Q: The target is a DUF1540 domain-containing protein from Cellulosilyticum: MPQLRCSAQNCAHNSEQCCCRGEIKVAGNEAQHSENTFCSNFYEDQGGARNAVSQEPTVQMNVGCEATNCTHNNNCNCAADSIDVSGYNACNCDDTCCSSFYPK
The starting binder is an antibody Fv: VH: QVQLVQSGAEVKKPGASVKVSCKASGYTLTKYPSVWVRQAPGQGLEWMGDLFTIVGYAFYSENFKGRVTMTRDTSTSTVYMELSSLRSEDTAVYYCARGDSKNGGYDHWGQGTLVTVSS VL: DIQMTQSPSSLSASVGDRVTITCQASQDIRKYLSWYQQKPGKAPKLLIYYADSLQDGVPSRFSGSGSGQDYTLTISSLQPEDFATYYCLQYFNTPFTFGQGTKLEIK

Co-folded model of the target and the binder:
Amino acid sequence: MPQLRCSAQNCAHNSEQCCCRGEIKVAGNEAQHSENTFCSNFYEDQGGARNAVSQEPTVQMNVGCEATNCTHNNNCNCAADSIDVSGYNACNCDDTCCSSFYPK
Amino acid sequence: QVQLVQSGAEVKKPGASVKVSCKASGYTLTKYPSVWVRQAPGQGLEWMGDLFTIVGYAFYSENFKGRVTMTRDTSTSTVYMELSSLRSEDTAVYYCARGDSKNGGYDHWGQGTLVTVSS
Amino acid sequence: DIQMTQSPSSLSASVGDRVTITCQASQDIRKYLSWYQQKPGKAPKLLIYYADSLQDGVPSRFSGSGSGQDYTLTISSLQPEDFATYYCLQYFNTPFTFGQGTKLEIK
């Protein structure tokens, strides 16, 4: 299970760079670069995120990954020890990316 | 009045460990990640890792290969960095700093702790 | 690891000069870059975050710019107190890495 650091502070699931979900999915089936990936679970905080996943923030995360060209992808799961997801001032999923993407 | 006050200078022999403390005041420790950065004499800055004080988990630079441990004590508003299996090249000033989750900048720094490793 | 290369390694300038310092990343870091000033014997001080956002309390003569792999710190009118070493930091992907520093000397 990767250790996740996420800078998408506008995400309803984000608490101090930790994610309150038990799992996330990185999209980007044909990704060649980090920019071609994104967190599909991003949900913009509208100031009342009580319907966010109720788990305490954690760094340990089940990470599904569609980016099969990434060296860390093992059977559509991330096998990296840790990953960075970036999303400073993100408004939607496409504003995020997996910063740890490394092409085969 | 955010302040980070570090423990005093230390002299160590190769193979020993050092534990540097950093006491935070003027803010709630668990609202901001804590960062450790070191600087060898006459050299540039090196990121050692950061501690997500909200959960007590640290992300470490691989350059230290499991020799570094970062911890917190929320009851005393203090963070710690322990570096084991010291080598002469670990001689440096060790800084703690406060990160900001919204912008990623290290906006407040401790005064630094000189650790000297000599045979 | 993402390598950060600063240019120049050192420079001398006069009070009132416009000074530029650059950092080049080994890959696109999407503006996840901060700039720090360090005076001898002191801890670093944050100047700029997210490539171009000025930290509160930092004089407006400091500015940052750039995107992708190329970033610049500019001091528009150099003051005597600006004698220091300047570092960039990428925080796009761990391990986070500093540039090697640029030493600015005031003539």
How does it sit?

A: Every structure and binding verdict here is computed, not measured. Numbering is sequential along each chain, and residues without a VH or VL label belong to the target. R5 forms a salt bridge with VH D50, surrounded by VH F52, VH F59, VL T94 and VL F96. CDR-H3 reaches E16, while the VL loops cover D84, S86 to Y88, C97, S99 and S100.

Q: VL D28 lies near the similarly charged E35. Would you expect VL D28Y to help the binder engage?

A: No, it should hinder engagement, so the start remains the working design. Removing a repulsion sounds useful, but this candidate has no reliable pose to explain the loss.

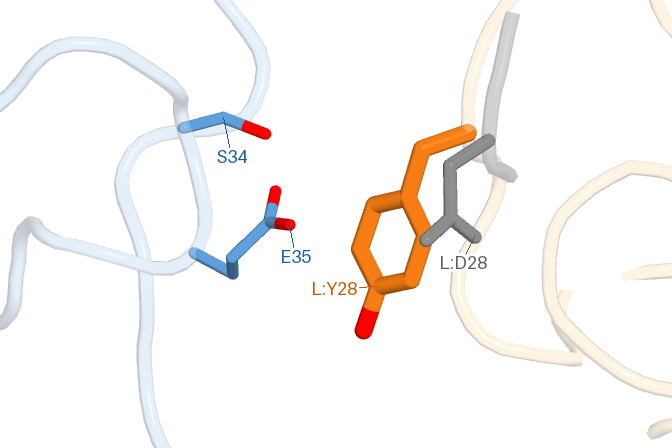
VL D28Y near S34 and E35, with the old side chain gray, the new one orange and target residues blue. Each close-up shows one of several predicted models, with close polar atoms joined by dashes; the discussion ignores those that don't recur across predictions.

Q: VH S101 hydrogen-bonds to E16. Does VH S101T weaken the interaction?

A: Yes, the predicted interaction is far weaker, and the substitution is dropped. No dependable pose emerges. Threonine keeps the hydroxyl, so its extra methyl may fit poorly in this version of the loop.

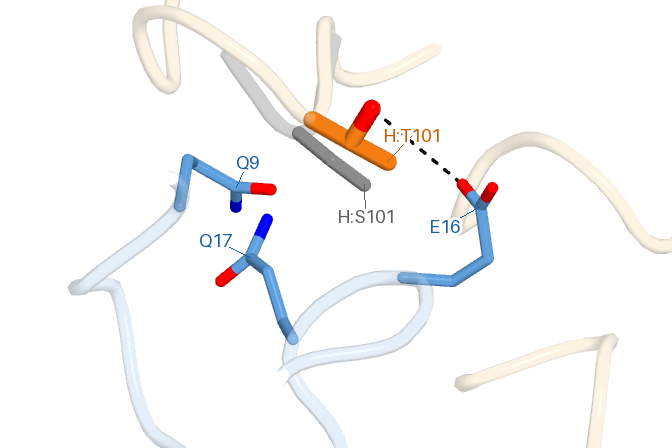
VH S101T with Q9, E16 and Q17.

Q: VH F59 touches Q3, R5, V59 and S82. VL Y32 rests on S86 and Y88 and hydrogen-bonds to the G87 and Y88 backbone. Do VH F59Q and VL Y32F make the binder stickier?

A: No, it is predicted to be much less sticky, and both are discarded. The pose is uncertain. An aromatic ring and a hydroxyl disappear together, so neither can be singled out.

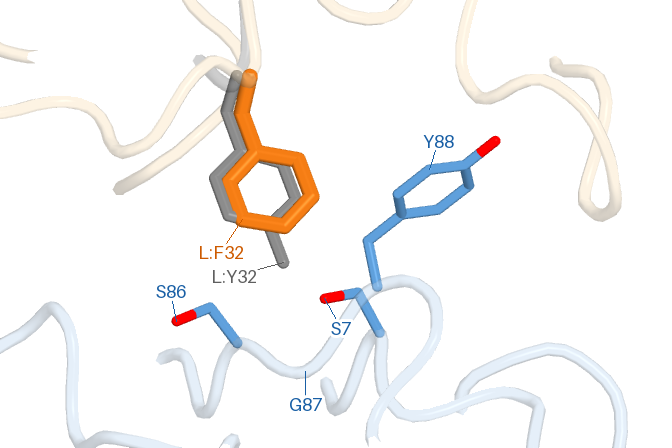
VL Y32F laid onto the earlier design's pose, beside S7, S86, G87 and Y88.

Q: Take that same tyrosine against S86 to Y88. Classify the effect of VL Y32E on binding as increased, decreased or unchanged.

A: Increased, in the prediction, making this the working design. Glutamate hydrogen-bonds to S86 and still touches Y88, so a flexible acceptor may suit this polar loop. Elsewhere, VH I54 gains S15 and VH F59 loses S82.

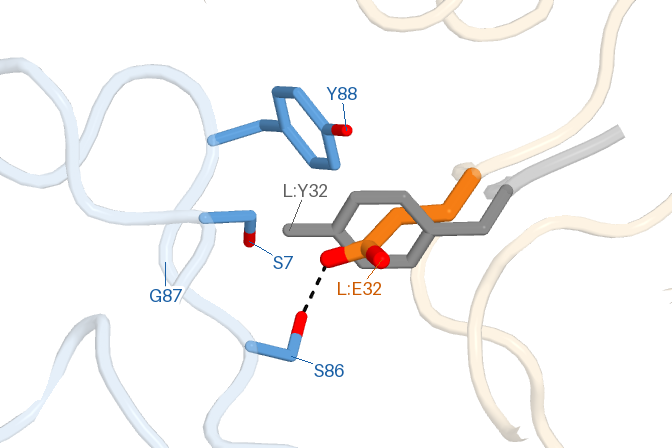
VL Y32E among S7, S86, G87 and Y88.

Q: VH K31 only grazes E16. Would you expect VH K31D to help?

A: No, it should hinder engagement, and lysine stays. Aspartate also just grazes E16. Charge acts at a distance, so swapping positive for negative near a glutamate is a plausible cause.

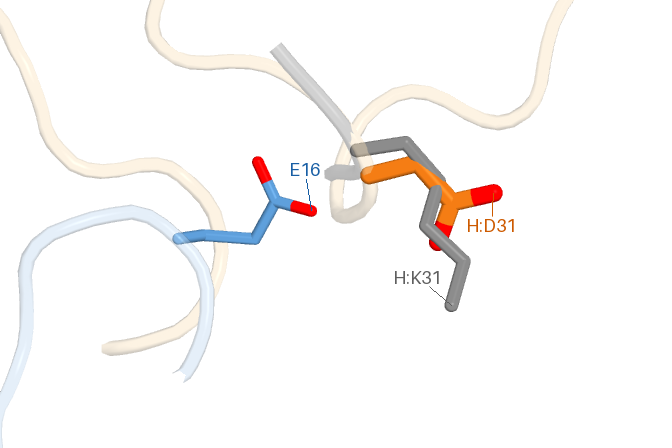
VH K31D near E16.

Q: VH F52 lies against R5, Q17 and C18. Does VH F52Y, with VH K31S at the fringe of E16, weaken the interaction?

A: Yes, severely in the model, so neither is kept. There is no trustworthy pose. The added hydroxyl may crowd a snug site, or the lost positive charge may matter.

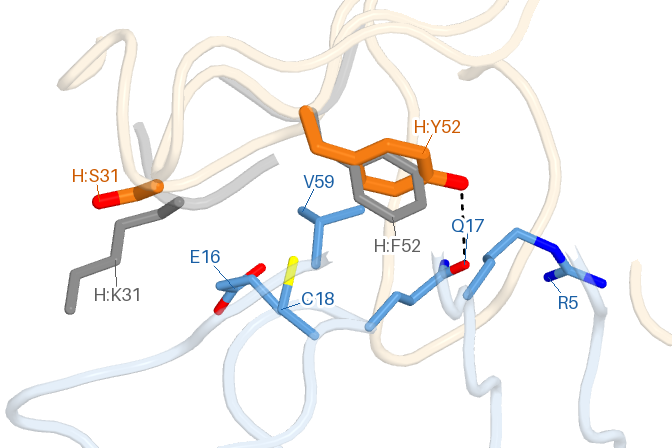
VH F52Y and VH K31S with R5, E16, Q17, C18 and V59.

Q: VH F59 now touches Q3, R5 and V59, and VH K102 meets Q9, partly through a backbone hydrogen bond. Do VH F59I and VH K102W make the binder stickier?

A: No, it should be far less sticky, and the pair is set aside. The model cannot place it reliably. Losing a flat ring or adding a bulky one could be responsible.

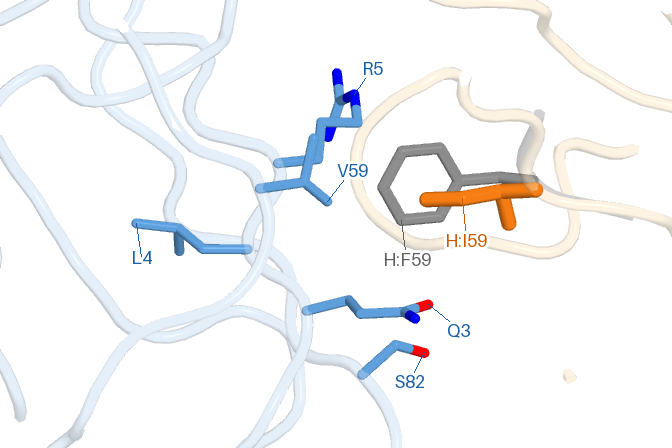
VH F59I facing Q3, L4, R5, V59 and S82.

Q: VH P33 brushes Q17, while VH S101 bonds to E16 and touches Q17. How would you classify VH P33I with VH S101T?

A: Predicted binding increases, and both join the working design. Isoleucine settles against Q17. Threonine keeps the E16 bond, contacts both residues and adds a backbone hydrogen bond to Q17. VH F59 regains S82 as VH I54 leaves S15. Threonine fares badly in the starting design, so its effect seems to depend on context, perhaps VH I33 or VL E32.

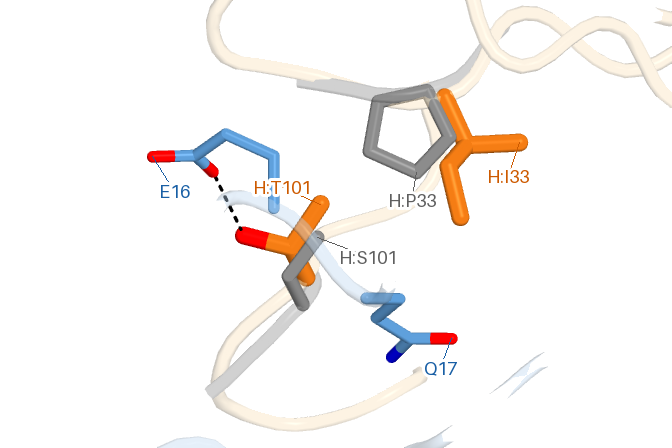
VH S101T and VH P33I beside E16 and Q17.

Q: VL T94 hydrogen-bonds to D84 through side chain and backbone, and both it and VL F96 touch R5. Should VL T94N with VL F96W help engagement?

A: No, they should hinder it greatly, and neither carries forward. No convincing pose is found. Both side chains grow, possibly overfilling the space around R5.

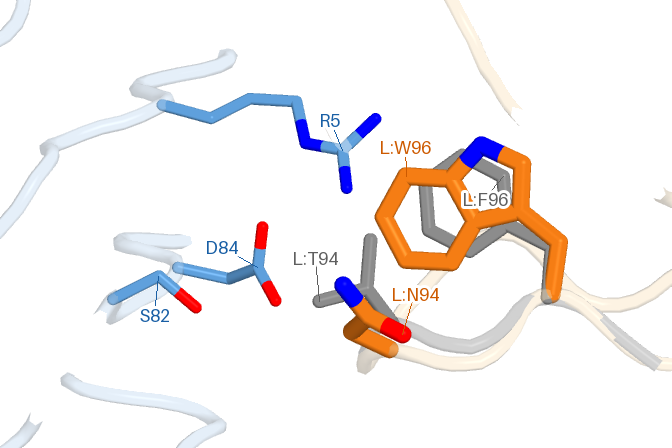
VL T94N and VL F96W with R5, S82 and D84.

Q: VH Y57 covers Q3 and V59, and VL F96 flanks R5. Do VH Y57N and VL F96D weaken the interaction?

A: Yes, it is modelled as weaker, so both rings stay. Aspartate forms a salt bridge with R5, but asparagine retains only V59, and VH T101 loses its backbone bond to Q17. The new charge pair apparently cannot repay the losses.

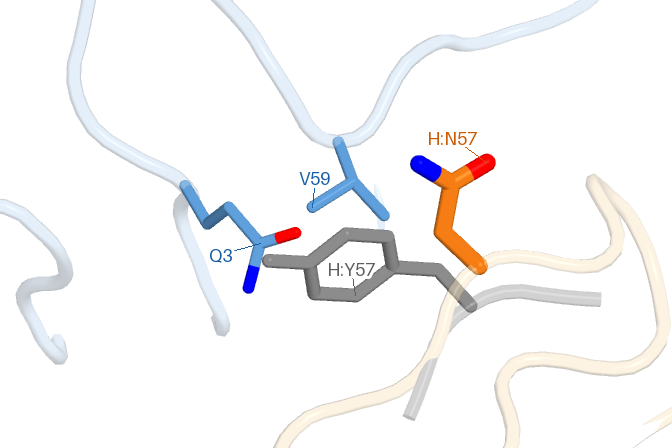
VH Y57N beside Q3 and V59.

Q: VH V55 sits against C18 and P57. Does VH V55L make the binder stickier?

A: No, less sticky by prediction, and valine remains. Leucine keeps C18 but trades P57 for T58 and V59. The shorter side chain may simply fit better, despite reaching fewer residues.

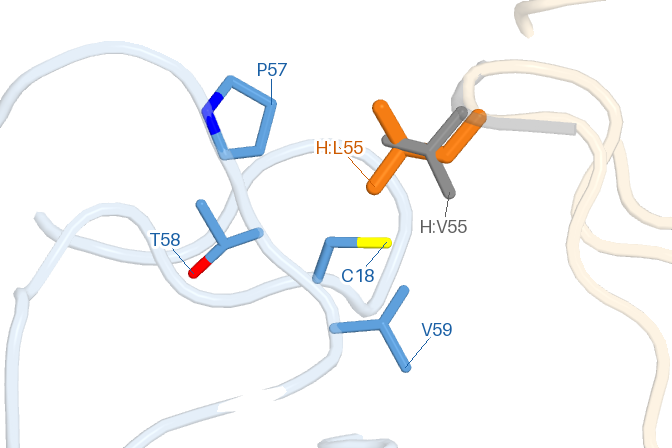
VH V55L among C18, P57, T58 and V59.

Q: VH F52 touches R5, Q17 and C18, and VH F59 spans Q3, R5, V59 and S82. How would you classify VH F52Y with VH F59A?

A: Computed binding decreases, leaving the working design as it is. Tyrosine loses C18, alanine makes no lasting contact, and the salt bridge from VH D50 to R5 disappears. The two phenylalanines may help hold that arginine in position.

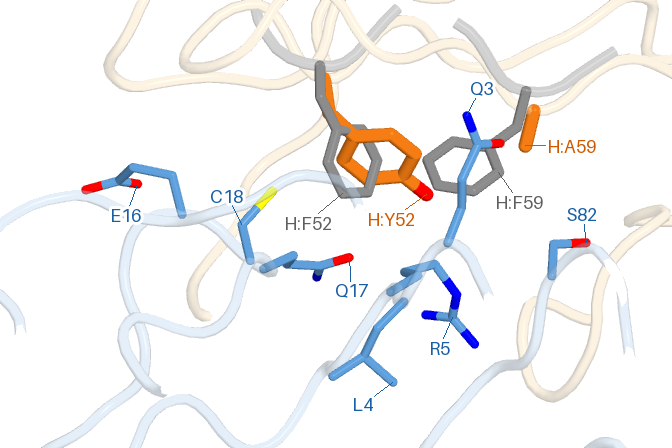
VH F52Y and VH F59A around Q3, R5, Q17, C18 and S82.

Q: VL F96 contacts only R5. Would you expect VL F96T alone to help?

A: No, it should hinder engagement, so phenylalanine is retained. Threonine has no stable contact with the target. VL T94 switches to hydrogen-bonding R5, and VL N93 trades its S100 bond for the S99 backbone. An aromatic face probably suits the flat, charged end of arginine better.

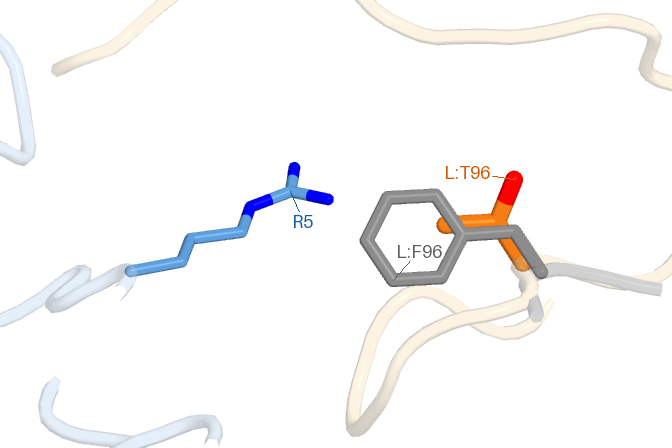
VL F96T next to R5.

Q: VL Y50 leans on Y88, while VL T94 touches R5 and bonds to D84. Do VL Y50D and VL T94M weaken the interaction?

A: Yes, the prediction is weaker, and both are left behind. Aspartate gives up Y88 and just skims N89. Methionine keeps the backbone bond to D84 but lacks a hydroxyl for the other, and VH D50 loses its R5 salt bridge. Any of these losses could contribute.

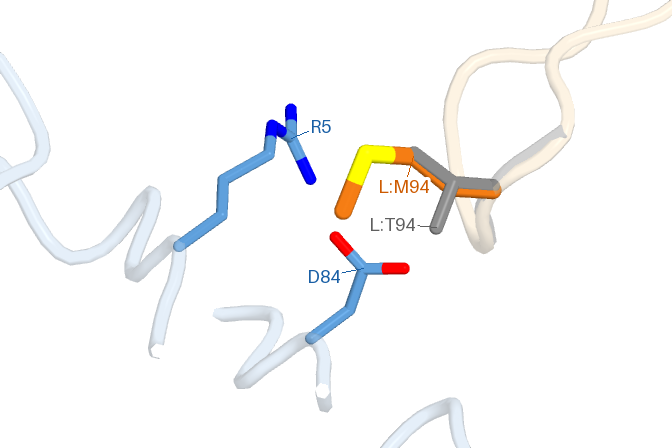
VL T94M with R5 and D84.

Q: VH D100 has slight contact with Q17, as does VH G104 with Y88. Do VH D100N and VH G104T make the binder stickier?

A: Yes, it is expected to be stickier, and this becomes the working design. Threonine hydrogen-bonds to Q17, while asparagine stays marginal. VH N103 now meets Y88, VH T101 loses some Q17 contact, and VL E32 leaves S86 and Y88 to bond with S7. The new bond may help, as may shedding a negative charge near E16, but the two substitutions are not separated.

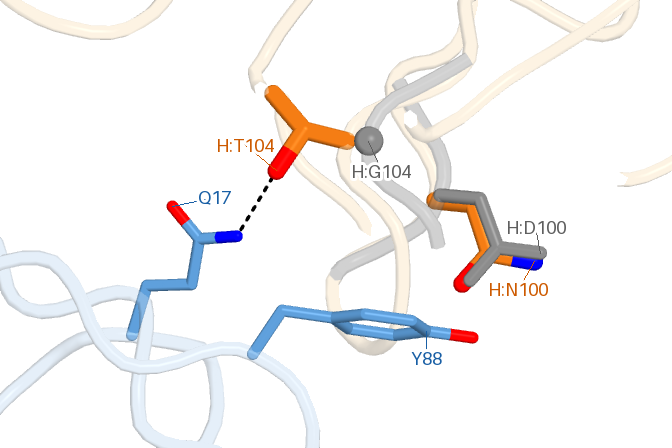
VH G104T and VH D100N with Q17 and Y88.

Q: VH F59 still spans Q3, R5, V59 and S82. VL F92 covers S86, C97 and S99, with a backbone bond to S99. How would you classify VH F59Y with VL F92L?

A: Predicted binding decreases sharply, so both phenylalanines stay. The placement is too uncertain to show whether the added hydroxyl or the lost ring matters more.

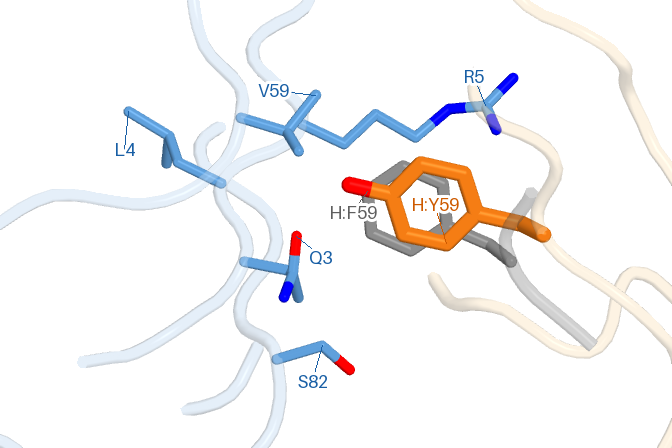
VH F59Y facing Q3, L4, R5, V59 and S82.

Q: VL D28 remains near E35, while VL R30 touches C97 and bonds to the D95 backbone. Should VL D28E with VL R30Y help engagement?

A: No, predicted engagement seems unaffected, and the working design stands. Glutamate makes no persistent contact, and tyrosine lies against S34 and E35 instead. VL E32 returns from S7 to S86. Gains and losses may cancel at this edge.

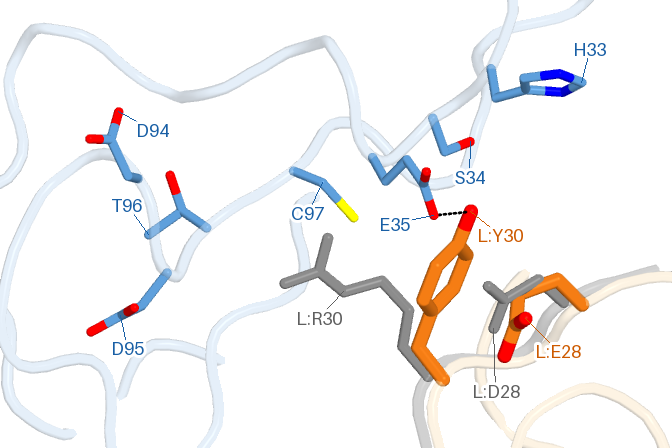
VL R30Y and VL D28E near S34, E35, D95 and C97.

Q: Which design is best overall?

A: The one carrying VH P33I, D100N, S101T and G104T with VL Y32E: VH: QVQLVQSGAEVKKPGASVKVSCKASGYTLTKYISVWVRQAPGQGLEWMGDLFTIVGYAFYSENFKGRVTMTRDTSTSTVYMELSSLRSEDTAVYYCARGNTKNTGYDHWGQGTLVTVSS VL: DIQMTQSPSSLSASVGDRVTITCQASQDIRKELSWYQQKPGKAPKLLIYYADSLQDGVPSRFSGSGSGQDYTLTISSLQPEDFATYYCLQYFNTPFTFGQGTKLEIK
Its predicted binding is far better than the start's, with moderate confidence in the interface.

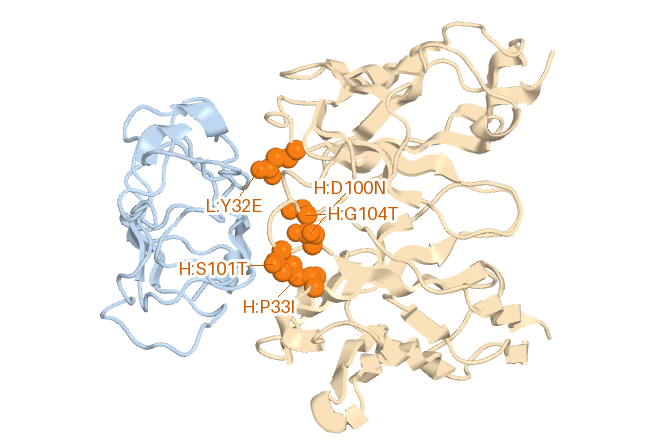
The final complex, target pale blue and binder pale orange, with side chains that differ from the start as orange spheres.

Q: What does this target want from a binder?

A: The predictions favor an aromatic enclosure for R5, made of VH F52, VH F59 and VL F96, with VH D50 supplying the opposite charge. Every candidate altering those rings fares worse, though only VL F96 is changed alone. Nearby, they favor compact VH V55 against C18 and the VL T94 hydroxyl at D84. The best design also keeps rings at VH Y57, VL Y50 and VL F92.

At E16 and Q17, the favored combination is small hydrogen-bonding side chains, VH T101 and VH T104, alongside nonpolar VH I33 and neutral VH N100. Near S7 and S86, glutamate at VL 32 is preferred to tyrosine.

The predictions argue against an acid at VH 31, leucine at VH 55, tyrosine at VL 28 and disturbing the R5 enclosure, even for another salt bridge. They also caution against assuming that a substitution like VH S101T behaves the same in every background.